# Tuning a minibinder against a Streptomyces tautomerase family protein

The target is a tautomerase family protein from Streptomyces.

Target sequence: MPHYTVHIGEEALDGKVEPQLIAALTDAVGSVFGERLRTLVGVDLIGIPRHRRGIGGLPTGQAAPLITLSMREAAYHLPEIPDAPARLIAATADAMASVLGEDIREHTIVSIEGVPAGRTGVAGQVA

Starting binder sequence: MTIPEEIDIAKFRLLLAIEEMSHSKRTLRNKLESGAASSSKSRKQAVKDFKAYYKELKKEKAQNIAKIAALKAQLQ

The predicted pose of the binder on its target:
């Protein structure tokens, strides 16, 4: 089902924002796919220590948010939900800004990944 | 949309129905164990609501299984 992996500078994860980020990202999926899918959203928040994000071969300071949403590819082609990837990109950036402040938006990178049929496993079985 | 794309969508809807069936069982268990449905009347209503929803999910599961089979037959 939908799963967010959020890589962000660990300094931003202060014990207070984590529940808010989880709720806001979950609601971002719900704003596009509705309540049923919203209840199945997973979120992992992964803090990156300073100098452990590299860009162009150089370590950086505080890591800006790098977010991956993984869903079955078919979810992005549901005829009743047009433009789902673009709407998810926008809703995800809105979620981040709503919790961490508007300035984070321009530094937030969102990748929408689709898993093809036959490439999801549950308990060692193709689902 | 192509027949393979329609199959993939039906498979996704099938998976969603299966996952929601599992989730709805957990939701009911949590309501009954946490005291959120603490009165005898609210417990009966929670079970009734769950049974109705679960029945609809089983129907959706069966419909998507049948749709996948029908679409695969069209590829022949």
């Amino acid at each position: 089902m939908p799963h967010y992996t959020v890589h962000i500078g660990e300094e931003a994860l202060d014990g207070k924002v984590e529940p808010q980020l989880i709720a806001a990202l979950t609601d971002a999926v719900g704003s596009v796919f509705g309540e049923r899918l919203r209840t199945l959203v997973g979120v992992d928040l992964i803090g990156i220590p300073r100098h452990r994000r590299g860009i162009g071969g150089l370590p950086t300071g505080q890591a800006a948010p790098l977010i991956t949403l993984s869903m079955r590819e078919a979810a992005y082609h549901l005829p009743e939900i047009p433009d789902a990837p673009a709407r998810l990109i926008a809703a995800t950036a809105d979620a981040m800004a709503s919790v961490l402040g508007e300035d984070i938006r321009e530094h937030t990178i969102v990748s929408i990944e689709g898993v093809p049929a036959g490439r999801t496993g549950v308990a060692g079985q193709v689902a | 949309m192509t027949i393979p794309e329609e199959i993939d969508i039906a498979k996704f809807r099938l998976l969603l129905a299966i996952e929601e069936m599992s989730h709805s069982k957990r939701t009911l268990r949590n309501k009954l164990e946490s005291g959120a449905a603490s009165s005898s009347k609210s417990r009966k209503q929670a079970v009734k609501d769950f049974k109705a929803y679960y029945k609809e999910l089983k129907k959706e599961k069966a419909q998507n299984i049948a749709k996948i089979a029908a679409l695969k037959a069209q590829l022949q």

All structures and binding effects described here come from computation, not from measurement.

## 1. A10->Y/H23->Q

The starting binder is our template, the design we mutate until a better one replaces it. On its first helix, A10 has no stable target contact, while H23 rests against target T39 and L40. What does A10->Y/H23->Q do?

The modelled interface is essentially unchanged, and the template stays. Y10 finds no lasting partner, and Q23 keeps only target L40, which suggests that the contact with T39 is dispensable.

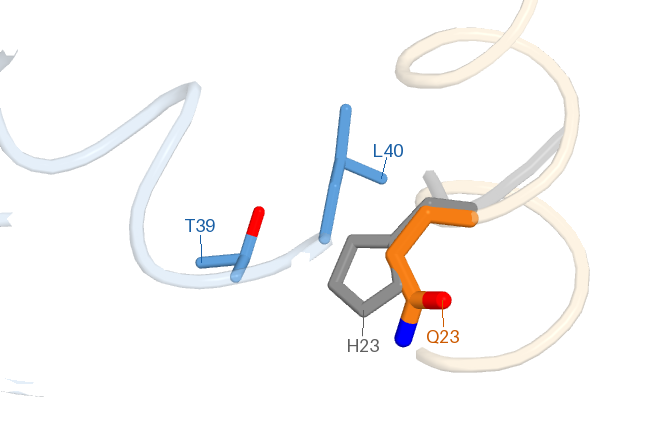
H23->Q near target T39 and L40, with the old side chain gray, the new one orange and target residues blue. Each close-up shows one of several predicted models, with close polar atoms joined by dashes; the text goes by what most predictions agree on, which may be fewer bonds.

## 2. I9->L

Binder I9, also on the first helix, lies against target H77 and L78. How much can a swap between isomers, I9->L, matter?

It is computed to be strongly unfavorable, and no reliable pose emerges. Isoleucine branches closer to the backbone than leucine, so this site may select for shape as well as hydrophobicity.

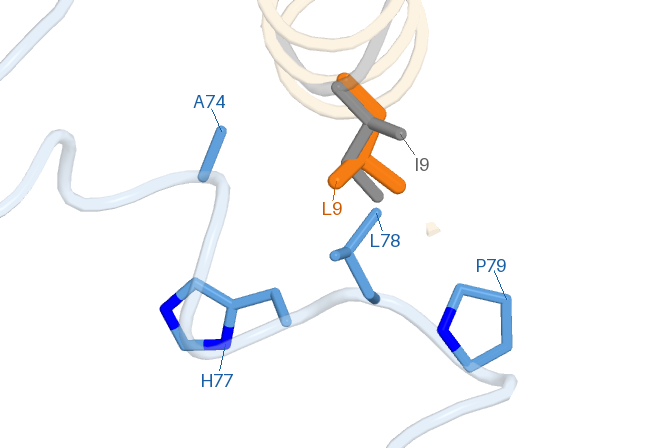
I9->L beside target A74, H77, L78 and P79.

## 3. I9->Y/E19->I

Binder I9 meets target H77 and L78, and binder E19 meets target M1. What follows from an aromatic ring and one less charge, I9->Y/E19->I?

The modelled interface deteriorates sharply, leaving the binder's placement uncertain. Tyrosine may fit poorly where isoleucine sat, but either mutation could be responsible.

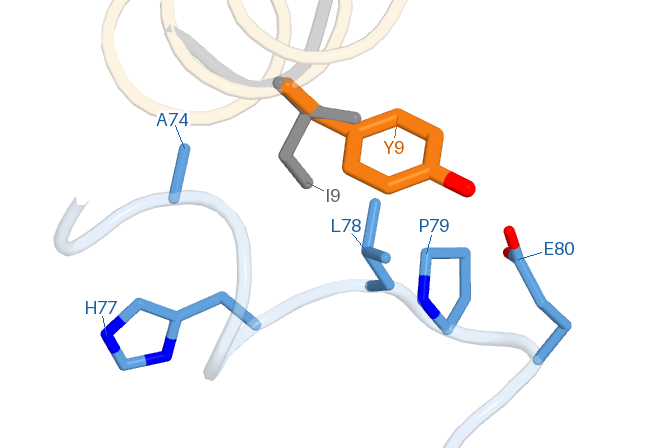
I9->Y, laid onto the template's pose, near target H77, L78 and P79.

## 4. D8->V/E60->M

Binder D8 grazes target A74 and A117, while E60, on the binder's second helix, forms a salt bridge with target R36. What if both acids turn hydrophobic, with D8->V/E60->M?

The pair is computed to be highly unfavorable and gives no trustworthy pose. Losing the charge that faces R36 is a plausible cause, though D8 may matter too.

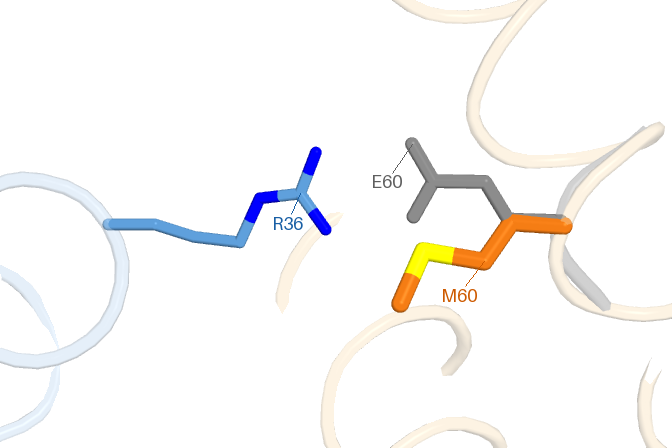
E60->M, overlaid on the template's pose, beside target R36.

## 5. R13->K/L16->K

On the first helix, R13 pairs with target E80, and L16 nestles against target M1, R36 and L37. How do lysines fare here, in R13->K/L16->K?

There is a large deterioration in the modelled interface, with no dependable pose. K16 would bring positive charge near target R36, and K13 may not reproduce arginine's bridging geometry. This design cannot separate those explanations.

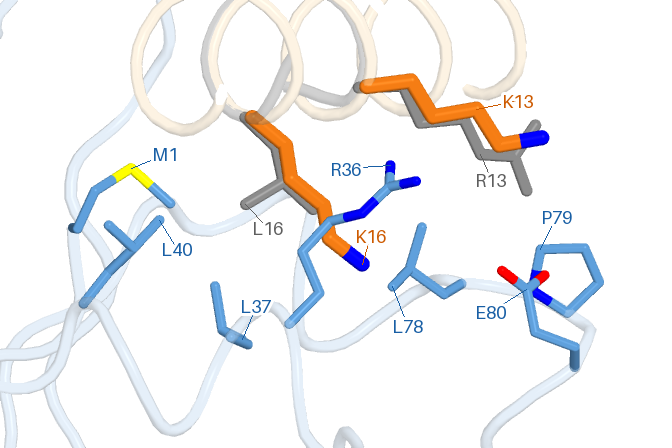
R13->K/L16->K on the template's pose, with target M1, R36, L37 and E80.

## 6. L15->D

L15, on the first helix, leans against target M1 and R72. What happens when L15->D puts a short acid there?

The modelled interface improves, and this design becomes the template. D15 forms a salt bridge with target R72. Elsewhere, binder I9 loses target L78, and binder H23 loses target T39 and L40. Pairing with the arginine's charge apparently outweighs the lost packing.

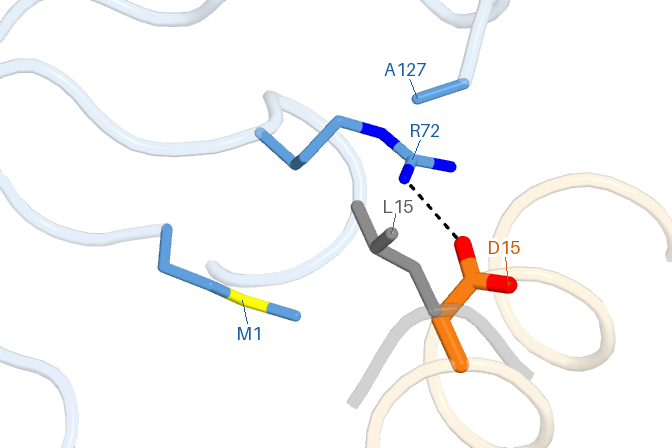
L15->D near target M1, R72 and A127.

## 7. R13->I

With D15 carried forward, binder R13 still bridges to target E80. What does the hydrophobic substitution R13->I bring?

This mutation is computed to be very unfavorable, and the binder cannot be placed with confidence. Because it comes alone, it shows that R13 matters to the prediction, probably through its charge pairing.

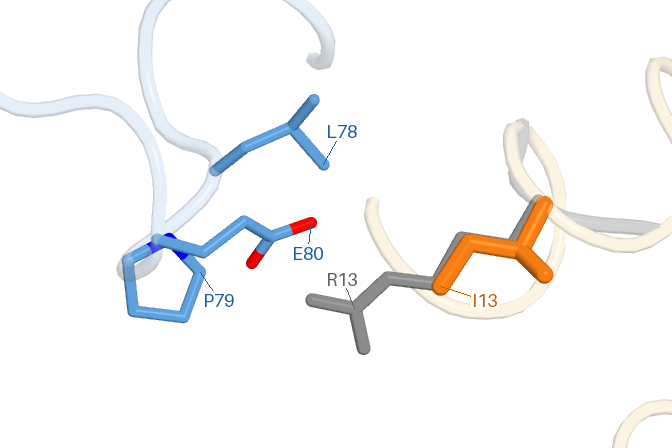
R13->I, superposed on the template's pose, near target L78, P79 and E80.

## 8. E60->I

Binder E60 makes its salt bridge with target R36. How does the same replacement play out on the second helix, as E60->I?

The modelled interface deteriorates severely, and no pose is reliable. Isoleucine cannot pair with arginine, and its branched, nonpolar side chain may be a poor neighbor for that charge.

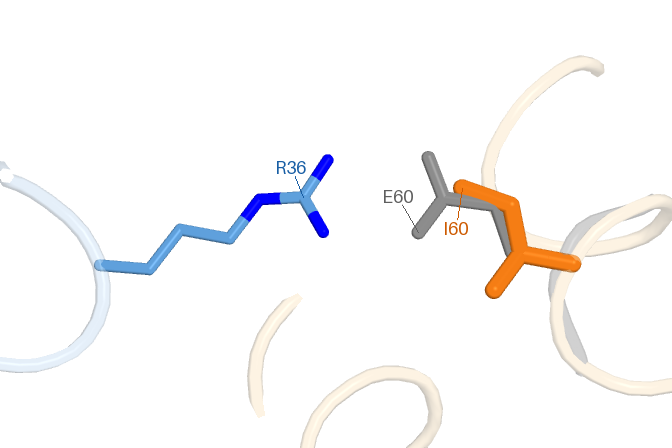
E60->I on the template's pose, facing target R36.

## 9. F12->D/R13->Y

F12, on the first helix, sits among target L37, R72, A74, A75 and L78, and binder R13 pairs with target E80. Where does F12->D/R13->Y lead?

The result is computed to be strongly unfavorable, without a credible pose. Any attraction between aspartate and target R72 seems insufficient to offset removing both the phenyl ring and the bridge to E80.

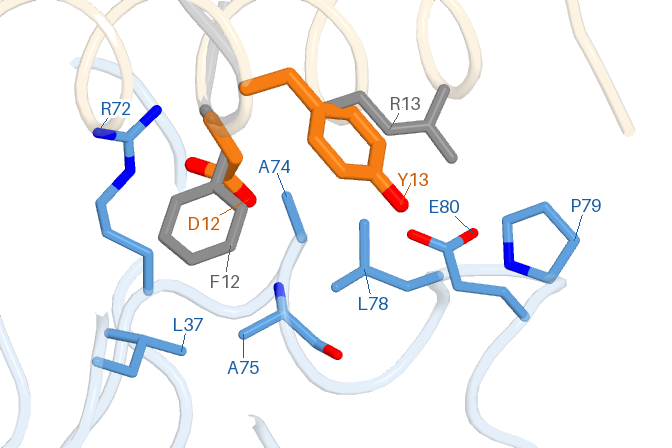
F12->D/R13->Y, laid onto the template's pose, among target L37, R72, L78 and E80.

## 10. I9->W/L57->W

Binder I9 now touches only target H77, and L57, on the second helix, just brushes target R36. What comes of adding bulk with I9->W/L57->W?

The modelled interface deteriorates greatly, and its geometry is uncertain. Crowding at position 9 would fit the earlier results, but W57 could also contribute.

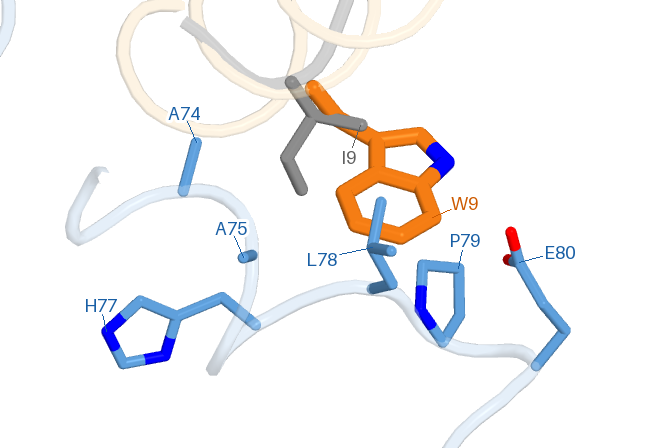
I9->W, overlaid on the template's pose, near target A74, H77 and L78.

## 11. E60->S

Binder E60 remains paired with target R36. How does a small polar side chain compare, in E60->S?

It is computed to be unfavorable, though less so than isoleucine. S60 has no persistent target contact. Binder E20 trades its packing against target R36 for a hydrogen bond to target T39, and binder H23 regains target L40. These adjustments do not appear to repay the missing salt bridge.

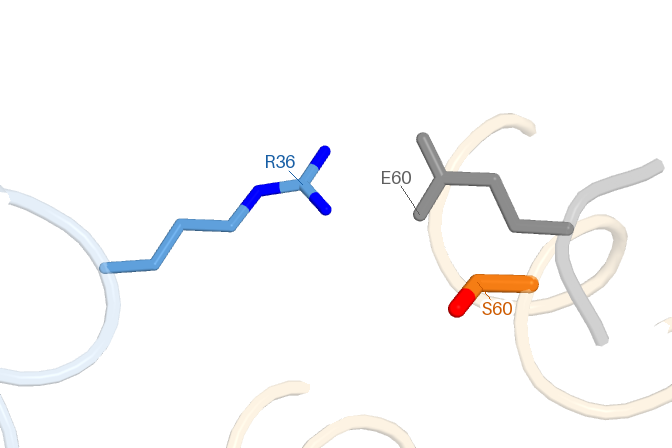
E60->S beside target R36.

## 12. I9->E/L16->Q

Binder I9 contacts target H77, while binder L16 lies against target M1 and L37. What is the effect of making both polar, with I9->E/L16->Q?

A steep deterioration of the modelled interface follows, and the pose is unresolved. Polar groups are costly to remove from water, which could explain trouble at either position.

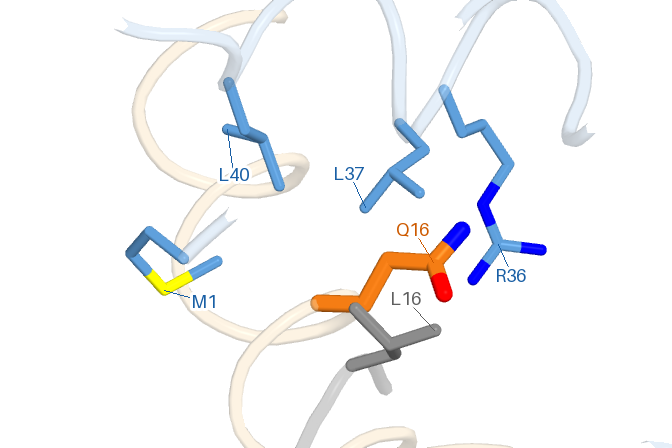
L16->Q among target M1, R36, L37 and L40.

## 13. E19->F/E20->L

Farther along the first helix, E19 now rests on target L40 and E20 on target R36. What if E19->F/E20->L makes both nonpolar?

The pair is computed to be favorable and joins D15 in the template. F19 contacts target M1 and V122, and L20 spans target R36 and L40. Binder H23 recovers target T39 and L40, and binder E56 gains a salt bridge to target R36. Neither replaced glutamate was in a salt bridge, so nonpolar packing may serve this patch better, though neither mutation can claim the gain alone.

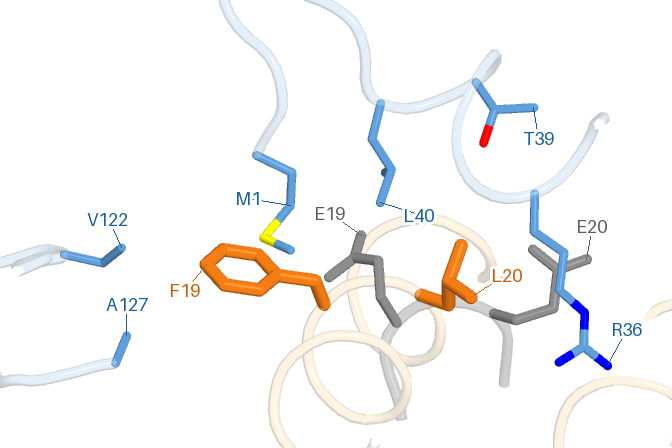
E19->F/E20->L with target M1, R36, L40 and V122.

## 14. F12->W/Y53->K

In this template, binder F12 touches target M1, R72, A74, A75 and L78, while Y53, on the second helix, skims target R36. What should we expect from F12->W/Y53->K?

The modelled interface deteriorates sharply. W12 reaches target L37 and keeps R72, A75 and L78, but loses M1 and A74, and K53 has no steady partner. The binder's own M1 meets target P79, and binder I9 regains target L78, while binder H23 and E56 lose their recently gained contacts. The larger ring may unsettle the helix, or lysine may repel target R36.

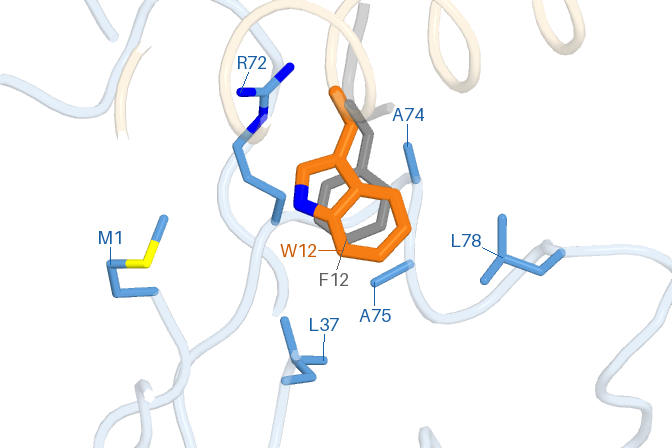
F12->W among target M1, L37, R72, A74, A75 and L78.

## 15. I9->R

Binder I9 lies against target H77, with the target's acidic E80 nearby. How does a long, positive side chain do, in I9->R?

The mutation is computed to be highly unfavorable, and no convincing pose remains. As with leucine, the likely problem is the loss of isoleucine's particular fit.

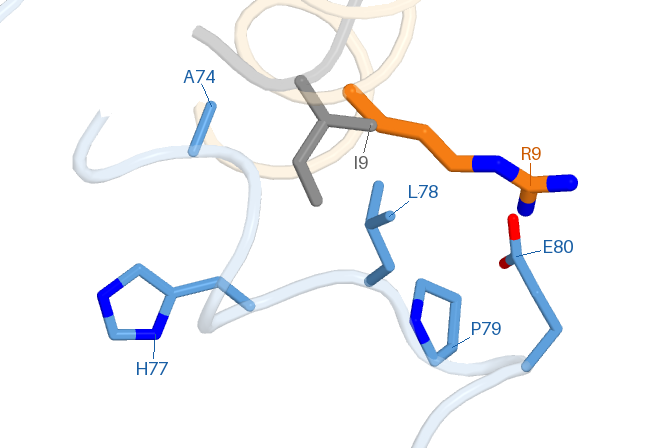
I9->R near target H77, L78, P79 and E80.

## 16. F12->E/R13->W

Binder F12 occupies the patch around target R72, A75 and L78, and binder R13 bridges to target E80. What happens with F12->E/R13->W?

The modelled interface deteriorates by a wide margin, with no secure placement. As in design 9, a ring contact and a charge pair are removed together, and either loss might be enough.

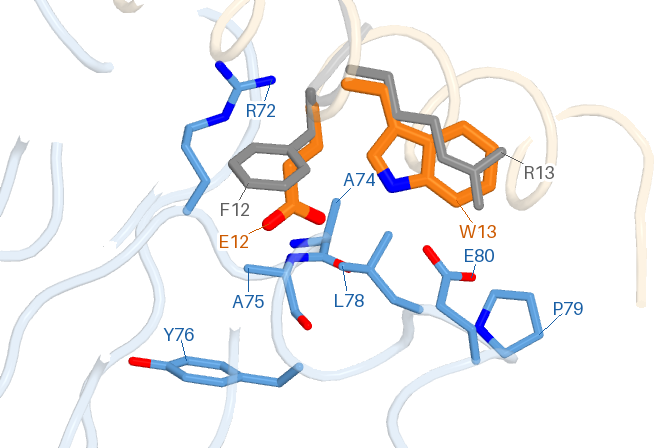
F12->E/R13->W on the template's pose, near target R72, A75, L78 and E80.

## 17. F12->Y/H23->T

Binder F12 contacts target M1, R72, A74, A75 and L78, and binder H23 contacts target T39 and L40. What do an added hydroxyl and a smaller polar residue do, in F12->Y/H23->T?

The change is computed to be roughly neutral, so the template stays. The pose shifts, however: Y12 lies against target A74 and H77, and T23 against target M1 and L40. Binder I9 gains target P79, and binder L16 exchanges target L37 for R72 and A75. Binder F19 and L20 lose target M1 and R36, respectively. L16 may compensate by covering surface that the ring has left.

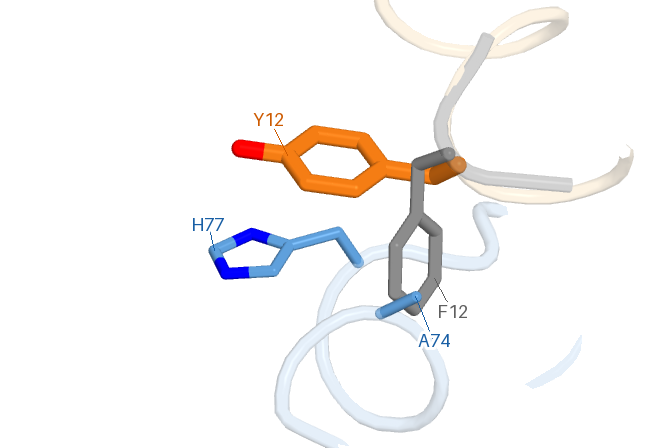
F12->Y near target A74 and H77, with the old binder laid onto the new pose.

## 18. D15->E/F19->S

Binder D15 pairs with target R72, and binder F19 rests against target M1 and V122. What results from lengthening the acid and removing the ring, with D15->E/F19->S?

The modelled interface improves, and both mutations are kept. E15 retains the bridge to target R72, and S19 still touches target M1. Binder D8 now bridges to target R72 and contacts target A74, and binder I9 regains target L78. Binder L16 loses target L37, and binder E56 its bridge to target R36. The longer acid or the smaller residue at 19 may let the helix settle so that D8 and E15 share the arginine.

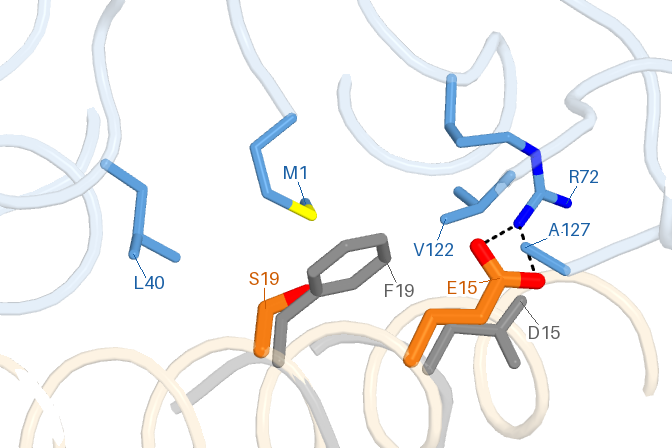
D15->E/F19->S with target M1, L40, R72 and V122.

## What this target wants from a binder

Design 18 is the best overall, with a confident modelled interface that ranks far above the start. Its net mutations are L15->E/E19->S/E20->L.

Final binder sequence: MTIPEEIDIAKFRLELAISLMSHSKRTLRNKLESGAASSSKSRKQAVKDFKAYYKELKKEKAQNIAKIAALKAQLQ

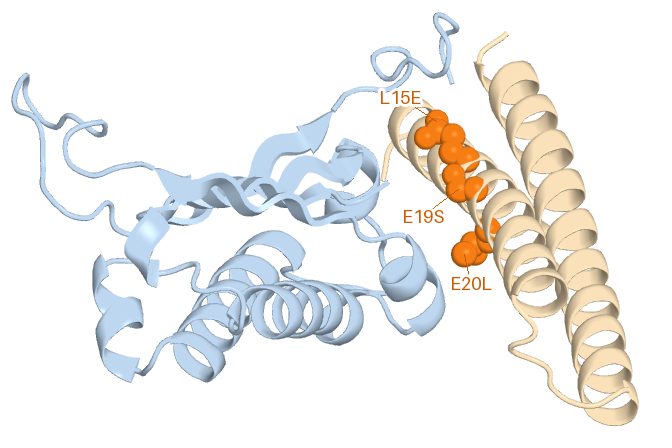
The final complex, with the target pale blue, the binder pale orange and side chains that differ from the start as orange spheres.

The predictions favor matching the target's charges: an acid at binder position 15, supported by D8, for target R72; arginine at 13 for target E80; and glutamate at 60 for target R36, which also makes a hydrogen bond with binder Y53.

For packing, they favor isoleucine at 9 against target H77 and L78, and phenylalanine at 12 among target M1, R72, A74, A75 and L78. Tyrosine at 12 is tolerated alongside T23, in a shifted pose. Leucine at 20 appears to suit target R36 and L40, and leucine at 16 seems worth keeping, although neither position is tested alone. Positions 19 and 23 look more permissive, and 19 needs no large hydrophobic group.

The predictions argue against replacing binder I9, even with leucine, and against removing the charge at 13 or 60. Acids or tryptophan at 12, polar residues at 16 and lysine at 53 also look risky, though that evidence comes only from paired mutations.